# Side chains at a minibinder's interface with a tail assembly chaperone

The target is a tail assembly chaperone protein.

Target sequence: MMNINVNGKEYKVEFSFGAAEHKEIVRKMFSVVNGSYLLAQTDKSVAQASFDGLANMTADVPEICILAIYAGCIDNNPVTMDEAKELTRAYITEKRKTDKSYGYRTLFEEIKKAMEDDGFFELSGITAMLEEMANNVEEATQEQKKPTVVPQDHKKKQTSTK

Starting binder sequence: NIQIDALSLYVEVMVQFIDPRLLVLFMINLLARYAYHIREEDNAPELLQEFFDNVIELFSKKDQKRLRKVVDRKKKKLQ

Predicted starting complex, target first:
């Protein structure tokens, strides 16, 4: 949970049912935490794809922050998207009065922490999908290391008369 | 090696965003993609090892053991 104070009003930003039911923020956070921004480009050199993925994710961070604030207000203090944008700007502006390095990347880290604390990733089903992905890759890795042996009745002895 | 340095910085960034439960899986996929990219290089096994050596300390000891096994397997395929 996060508390945002703007113009004397407190907004409780909580990543519970409202946020977990918000399609766009769930999709965006899943893409961030599963690394899809960073692995999506397949027609480029690995270095080029890596920097493009980083650039794309960086470009999305402000939008993700605003969407998260919007979605996090649903349960306690519903706002419009325009209001969420203004809240986000005001919060960052206030933080920058004492920390000129504060920006959307810094805010994103706070949001991700608040989401973790609130159980957002579990409630939305993101955690379950991450674990299913982990198990599928684990199984493939283990199978590649196992020898291919077809169980047979090789133990059967053919008794020969001679 | 400028490409390996760039990839190492990329990995350093990614460990800040990706869920810890998926970091090893992400790295396995990245190693496989890099190995495929360099597959025609005469020194491909050495390049893969160099990339791995640059980034391995960013991972937990448990994950390091698992990633070493993956790298060893990939290097054999490159030979």
């Amino acid at each position: 949970m996060m508390n945002i104070n703007v113009n004397g009003k407190e907004y409780k930003v909580e990543f519970s049912f409202g946020a977990a039911e918000h399609k766009e923020i769930v999709r965006k956070m899943f893409s961030v935490v599963n690394g899809s921004y960073l692995l999506a480009q397949t027609d480029k050199s690995v270095a080029q794809a890596s920097f493009d993925g980083l650039a794309n994710m960086t470009a999305d961070v402000p939008e993700i922050c605003i969407l998260a604030i919007y979605a996090g207000c649903i349960d306690n203090n519903p706002v419009t998207m325009d209001e969420a944008k203004e809240l986000t700007r005001a919060y960052i502006t206030e933080k920058r009065k004492t920390d000129k390095s504060y920006g959307y990347r810094t805010l994103f880290e706070e949001i991700k922490k608040a989401m973790e604390d609130d159980g957002f990733f579990e409630l939305s089903g993101i955690t379950a999908m991450l674990e299913e992905m982990a198990n599928n890759v684990e199984e493939a890795t283990q199978e590649q290391k196992k020898p291919t042996v077809v169980p047979q009745d090789h133990k059967k002895k053919q008794t020969s008369t001679k | 090696n400028i490409q390996i340095d760039a990839l190492s910085l990329y990995v350093e960034v990614m460990v800040q965003f990706i869920d810890p439960r998926l970091l090893v899986l992400f790295m396995i996929n990245l190693l496989a993609r890099y190995a495929y990219h360099i597959r025609e290089e005469d020194n491909a096994p050495e390049l893969l090892q160099e990339f791995f050596d640059n980034v391995i300390e960013l991972f937990s000891k448990k994950d390091q053991k698992r990633l070493r096994k993956v790298v060893d397997r990939k290097k054999k395929k490159l030979q």

All structures and effects on binding described here are computed predictions, not measurements.

## The first loop and helix 2

The D19→P + L30→P variant is predicted to improve binding greatly over the starting design. In the binder's loop, D19 makes a backbone hydrogen bond with target V33 and touches target L130. Proline, which has no backbone NH to donate, instead rests against target K112, E116 and F121. In helix 2, L30 only grazes target V46, whereas P30 meets target L38.

The whole binder shifts, and its Q3 gains hydrogen bonds to the backbone of target V46 and A47. The prolines may favor a better-fitting shape, but neither can be credited alone. This variant becomes the reference, the design on which subsequent mutations are made and judged.

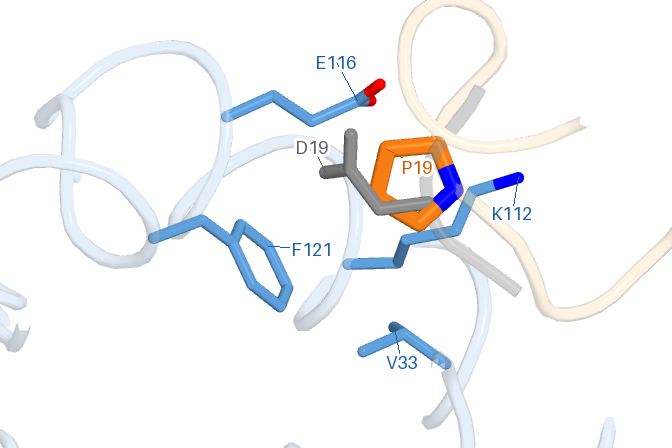
D19→P near target V33, K112, E116 and F121, with the old binder laid onto the new pose, the old side chain gray, the new one orange and target residues blue. Each close-up shows one of several predicted models, with close polar atoms joined by dashes; the description keeps to bonds found in a majority of the models.

## Along helices 1, 2 and 4

With L9→M + R73→H, the modelled binder grips the target about as well as the reference. In helix 1, M9 keeps leucine's contact with target L54 and adds target F51. In helix 4, H73 settles against target T141, which arginine only brushes. Neither mutation is kept.

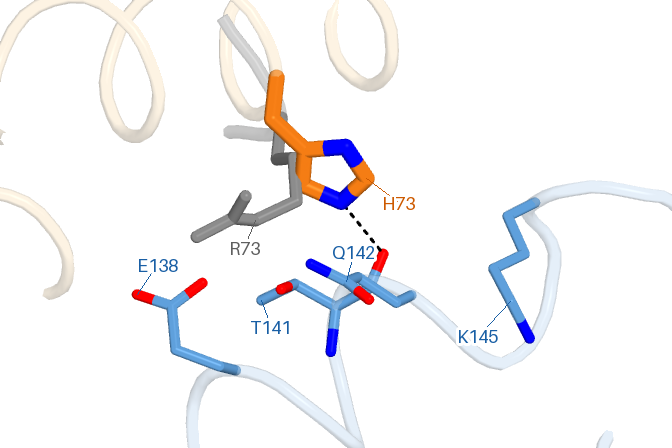
R73→H beside target E138, T141, Q142 and K145.

After L25→Y, the binder is expected to hold the target more tightly than the reference does. This helix 2 leucine lies against target L130 and E131, and tyrosine keeps both while reaching target A134. Its broad ring probably covers this partly nonpolar stretch of helix more fully. Y25 joins the reference.

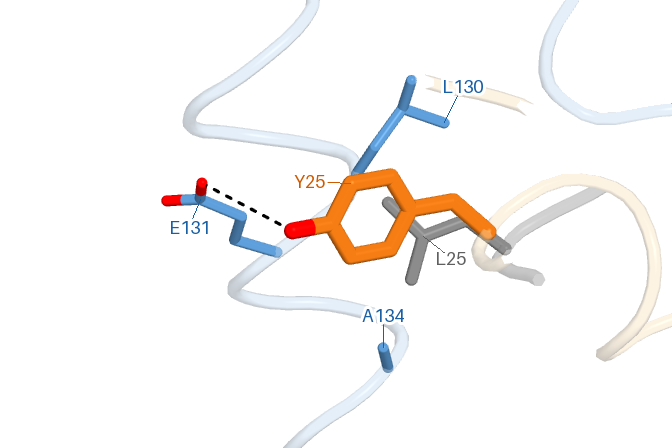
L25→Y beside target L130, E131 and A134.

K77→Q is expected to leave the strength of the complex essentially unchanged. The helix 4 lysine skims target T141 and Q144, while glutamine contacts T141 and hydrogen-bonds to its backbone. Such a bond may do little more than replace one with water. The reference keeps K77.

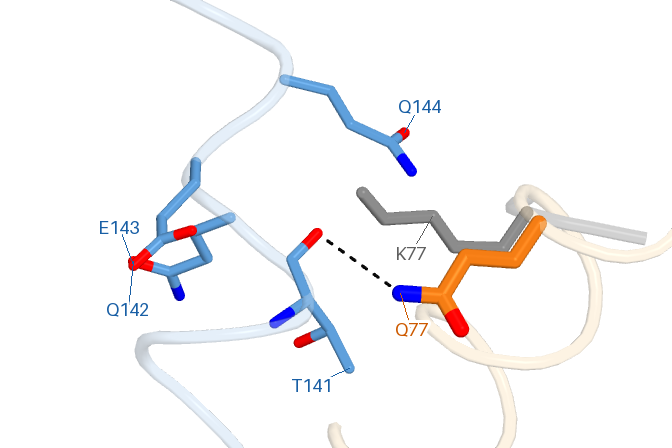
K77→Q near target T141 through Q144.

The F26→L variant probably binds as strongly as the reference. In helix 2, phenylalanine lies over target G35, while the smaller leucine makes only glancing contact with target V33 through G35. Changes elsewhere may balance out: binder R66 gains a salt bridge with target E131, for example, while binder L22 loses target L130. F26 stays.

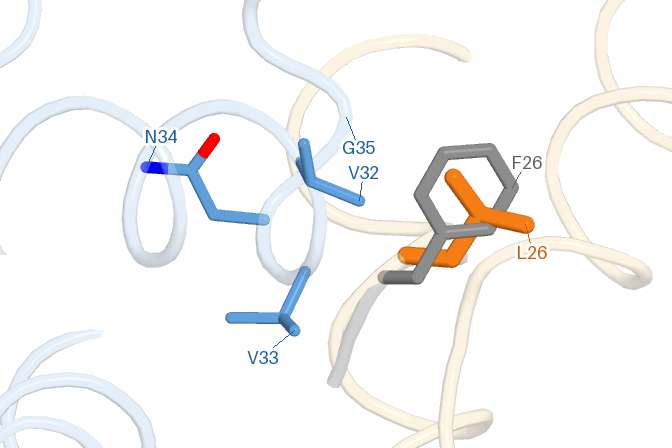
F26→L near target V32 through G35.

If L9→F + P20→I were made, binding would probably be severely compromised. Binder position 9 still touches target L54, and position 20 still hardly reaches target E116. Farther away, binder Q3 loses its packing against target A47, and binder R66 its salt bridge with target E138. The ring may fit poorly, or the start of helix 2 may need its proline; this pair cannot separate the two. Both mutations are dropped.

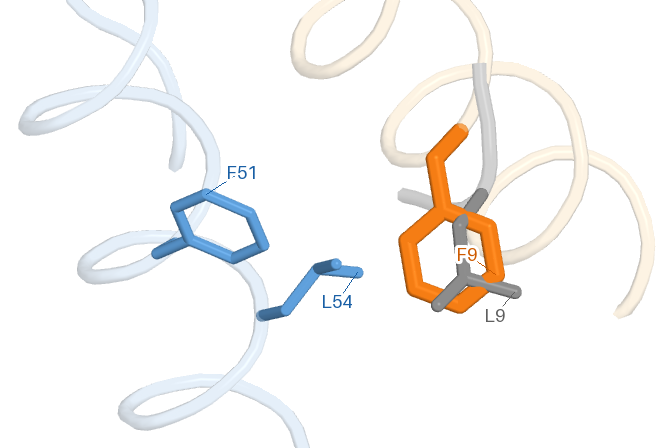
L9→F beside target F51 and L54.

Relative to the reference, L9→V does essentially nothing to predicted binding. The shorter valine nearly loses touch with target L54, while binder F26 picks up target V33. Close packing at position 9 therefore seems dispensable. L9 is retained.

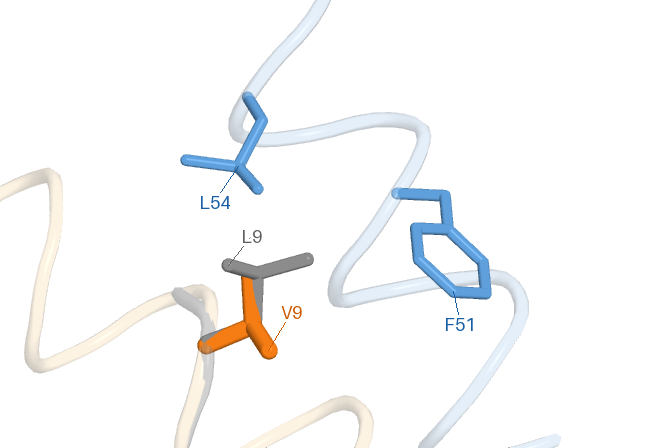
L9→V beside target F51 and L54.

## Around target L38

With R33→W, the binder is predicted to grip the target better. The helix 2 arginine touches target L38 and hydrogen-bonds to the backbone of target Q41. Tryptophan gives up that bond and spreads across target L38, L39, V46 and A49, a nonpolar patch that plausibly suits a large ring better than a charge. Binder N29 also gains a hydrogen bond to target N34, although binder P30 leaves L38. W33 is carried forward.

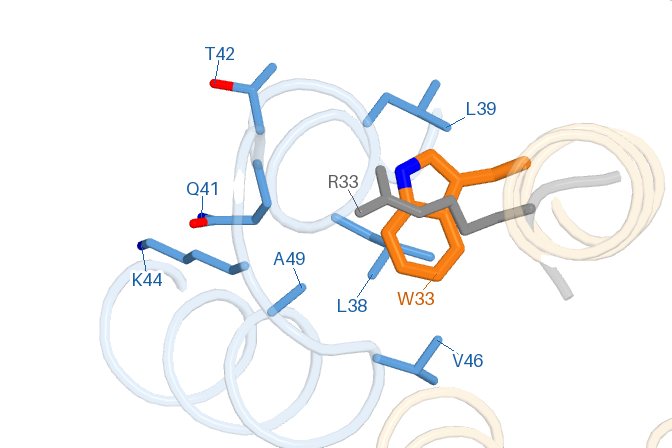
R33→W among target L38, L39, Q41, V46 and A49.

After Y10→T + L22→P, the binder's computed hold on the target is far looser. In the reference, binder Y10 hydrogen-bonds to the backbone of target G35 and L38 and nestles among target L38, S50, G53 and L54. Binder L22 sits against target V33, F121, T127 and L130.

The variant cannot be placed reliably on the target, so its contacts are unknown. Threonine may be too short to replace tyrosine, and proline may distort helix 2. Either could be responsible, and neither is kept.

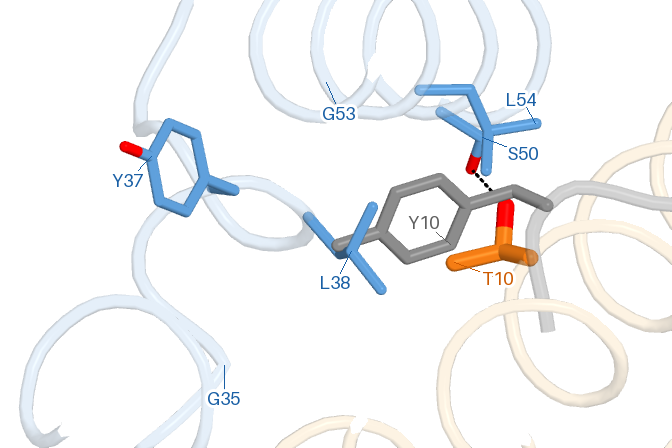
Y10→T with target G35, L38, S50, G53 and L54.

## Helices 1 and 4

Q16→W + V70→K is expected to weaken the complex greatly. In helix 1, tryptophan trades glutamine's hydrogen bond to target R105 for packing against R105 and neighboring E109, keeping the backbone bond to target K112. In helix 4, lysine forms a salt bridge with target E138, which valine scarcely reaches.

Elsewhere, hydrogen bonds from binder Y10 to target G35 and from binder N29 to target N34 disappear, and binder Y25 loses target A134. The local gains seem to come at the expense of the wider fit, and both mutations are discarded.

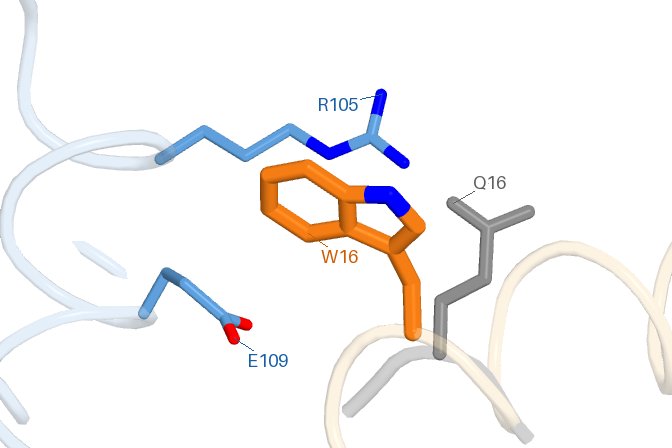
Q16→W beside target R105 and E109.

The K74→L variant probably binds about as strongly as the reference. Lysine only brushes target V137 and T141, whereas leucine rests on T141, and binder I28 gains contact with target E138. Again, extra contact from helix 4 brings no clear benefit, so K74 stays.

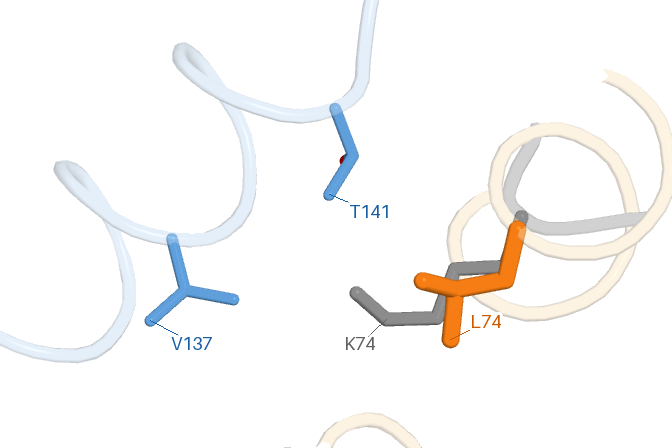
K74→L beside target V137 and T141.

## Near target V46 and the groove for helix 1

Making L7→F would probably compromise binding. Both side chains reach from helix 1 to target L38 and V46, but binder I18 loses target V32 and binder N29 loses its hydrogen bond to target N34. The bulkier ring may nudge the binder out of position. The reference keeps L7.

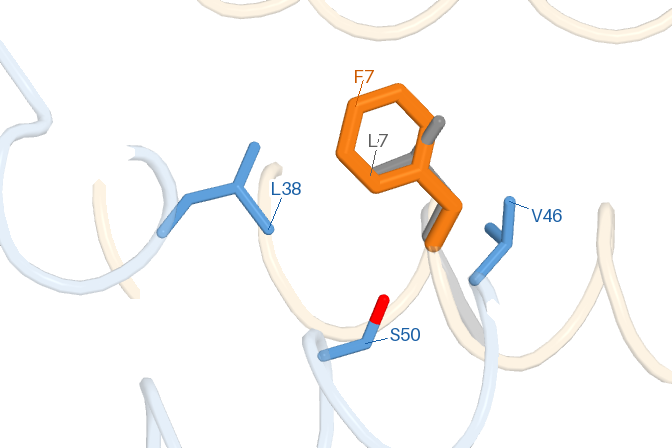
L7→F beside target L38, V46 and S50.

The predicted effect of F17→Y + K77→R on binding is negligible. Binder Y17 meets the same target residues as phenylalanine, namely M57, V61, R105 and F108, suggesting that the added hydroxyl is tolerated. Binder R77 reaches target K145, where lysine only skims target A140 and T141. Neither is adopted.

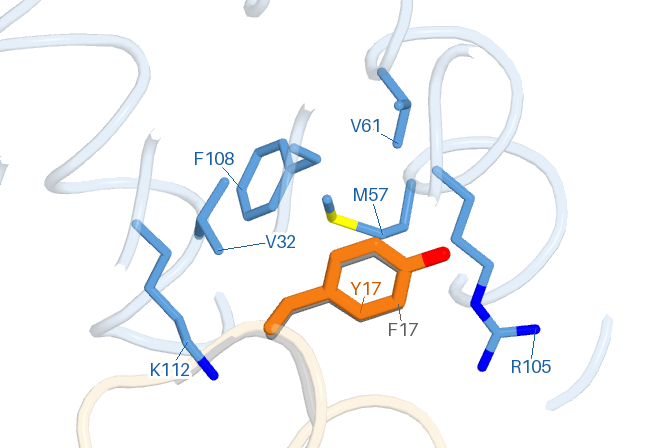
F17→Y among target M57, V61, R105 and F108.

With Y34→R, the modelled grip on the target is far worse. The helix 2 tyrosine leans on target V46, while arginine finds no lasting partner. Binder N29 also loses its hydrogen bond to target N34 and its contact with target L39. A flexible, charged side chain seems a poor substitute for a ring beside this nonpolar patch, and Y34 remains.

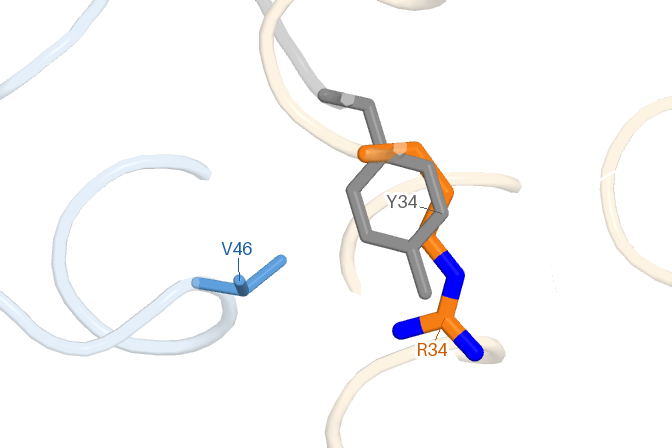
Y34→R beside target V46.

After L9→M alone, the binder is predicted to hold on about as tightly as the reference. Methionine again touches target F51 as well as L54, but binder I18 loses target V32 and binder H37 loses target V46, perhaps offsetting the gain. The mutation is not kept.

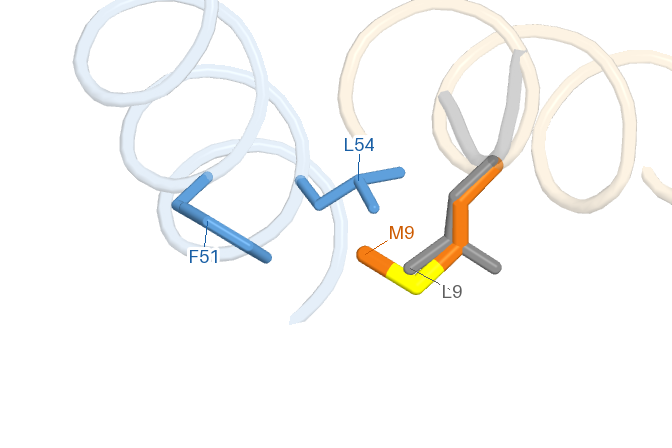
L9→M beside target F51 and L54.

## The interface as a whole

The design with the best predicted binding carries D19→P + L25→Y + L30→P + R33→W and ranks far above the starting design.

Final binder sequence: NIQIDALSLYVEVMVQFIPPRLLVYFMINPLAWYAYHIREEDNAPELLQEFFDNVIELFSKKDQKRLRKVVDRKKKKLQ

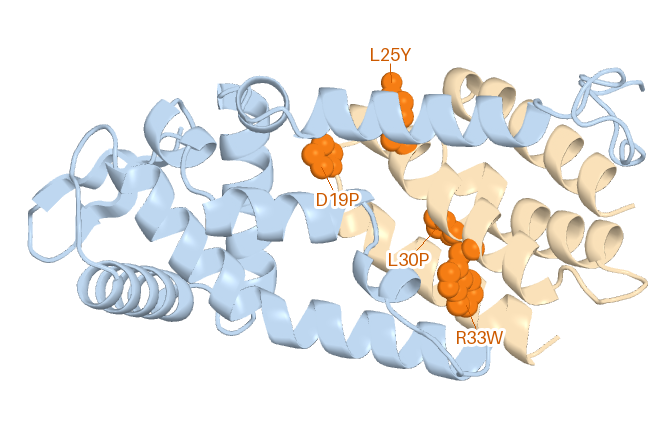
The final complex, with the target pale blue, the binder pale orange and side chains that differ from the start as orange spheres.

The predictions favor aromatic side chains along binder helix 2: tyrosine at 25 over target L130, E131 and A134, tryptophan at 33 on the patch around target L38, and tyrosine at 34 beside target V46. They also favor prolines at binder positions 19 and 30, judged only as a pair. Binder L7 fares better than a ring, while position 17 appears to accept either phenylalanine or tyrosine.

Keeping the binder's hydrogen-bonding Y10 and Q16, rigid P20 and nonpolar L22 looks prudent, although the evidence for each comes from a double mutation. Added contacts at binder positions 9, 73, 74 and 77 offer little predicted return. The changes to avoid are those that strip nonpolar cover from the target or add bulk at the cost of existing contacts, such as the hydrogen bond from binder N29 to target N34.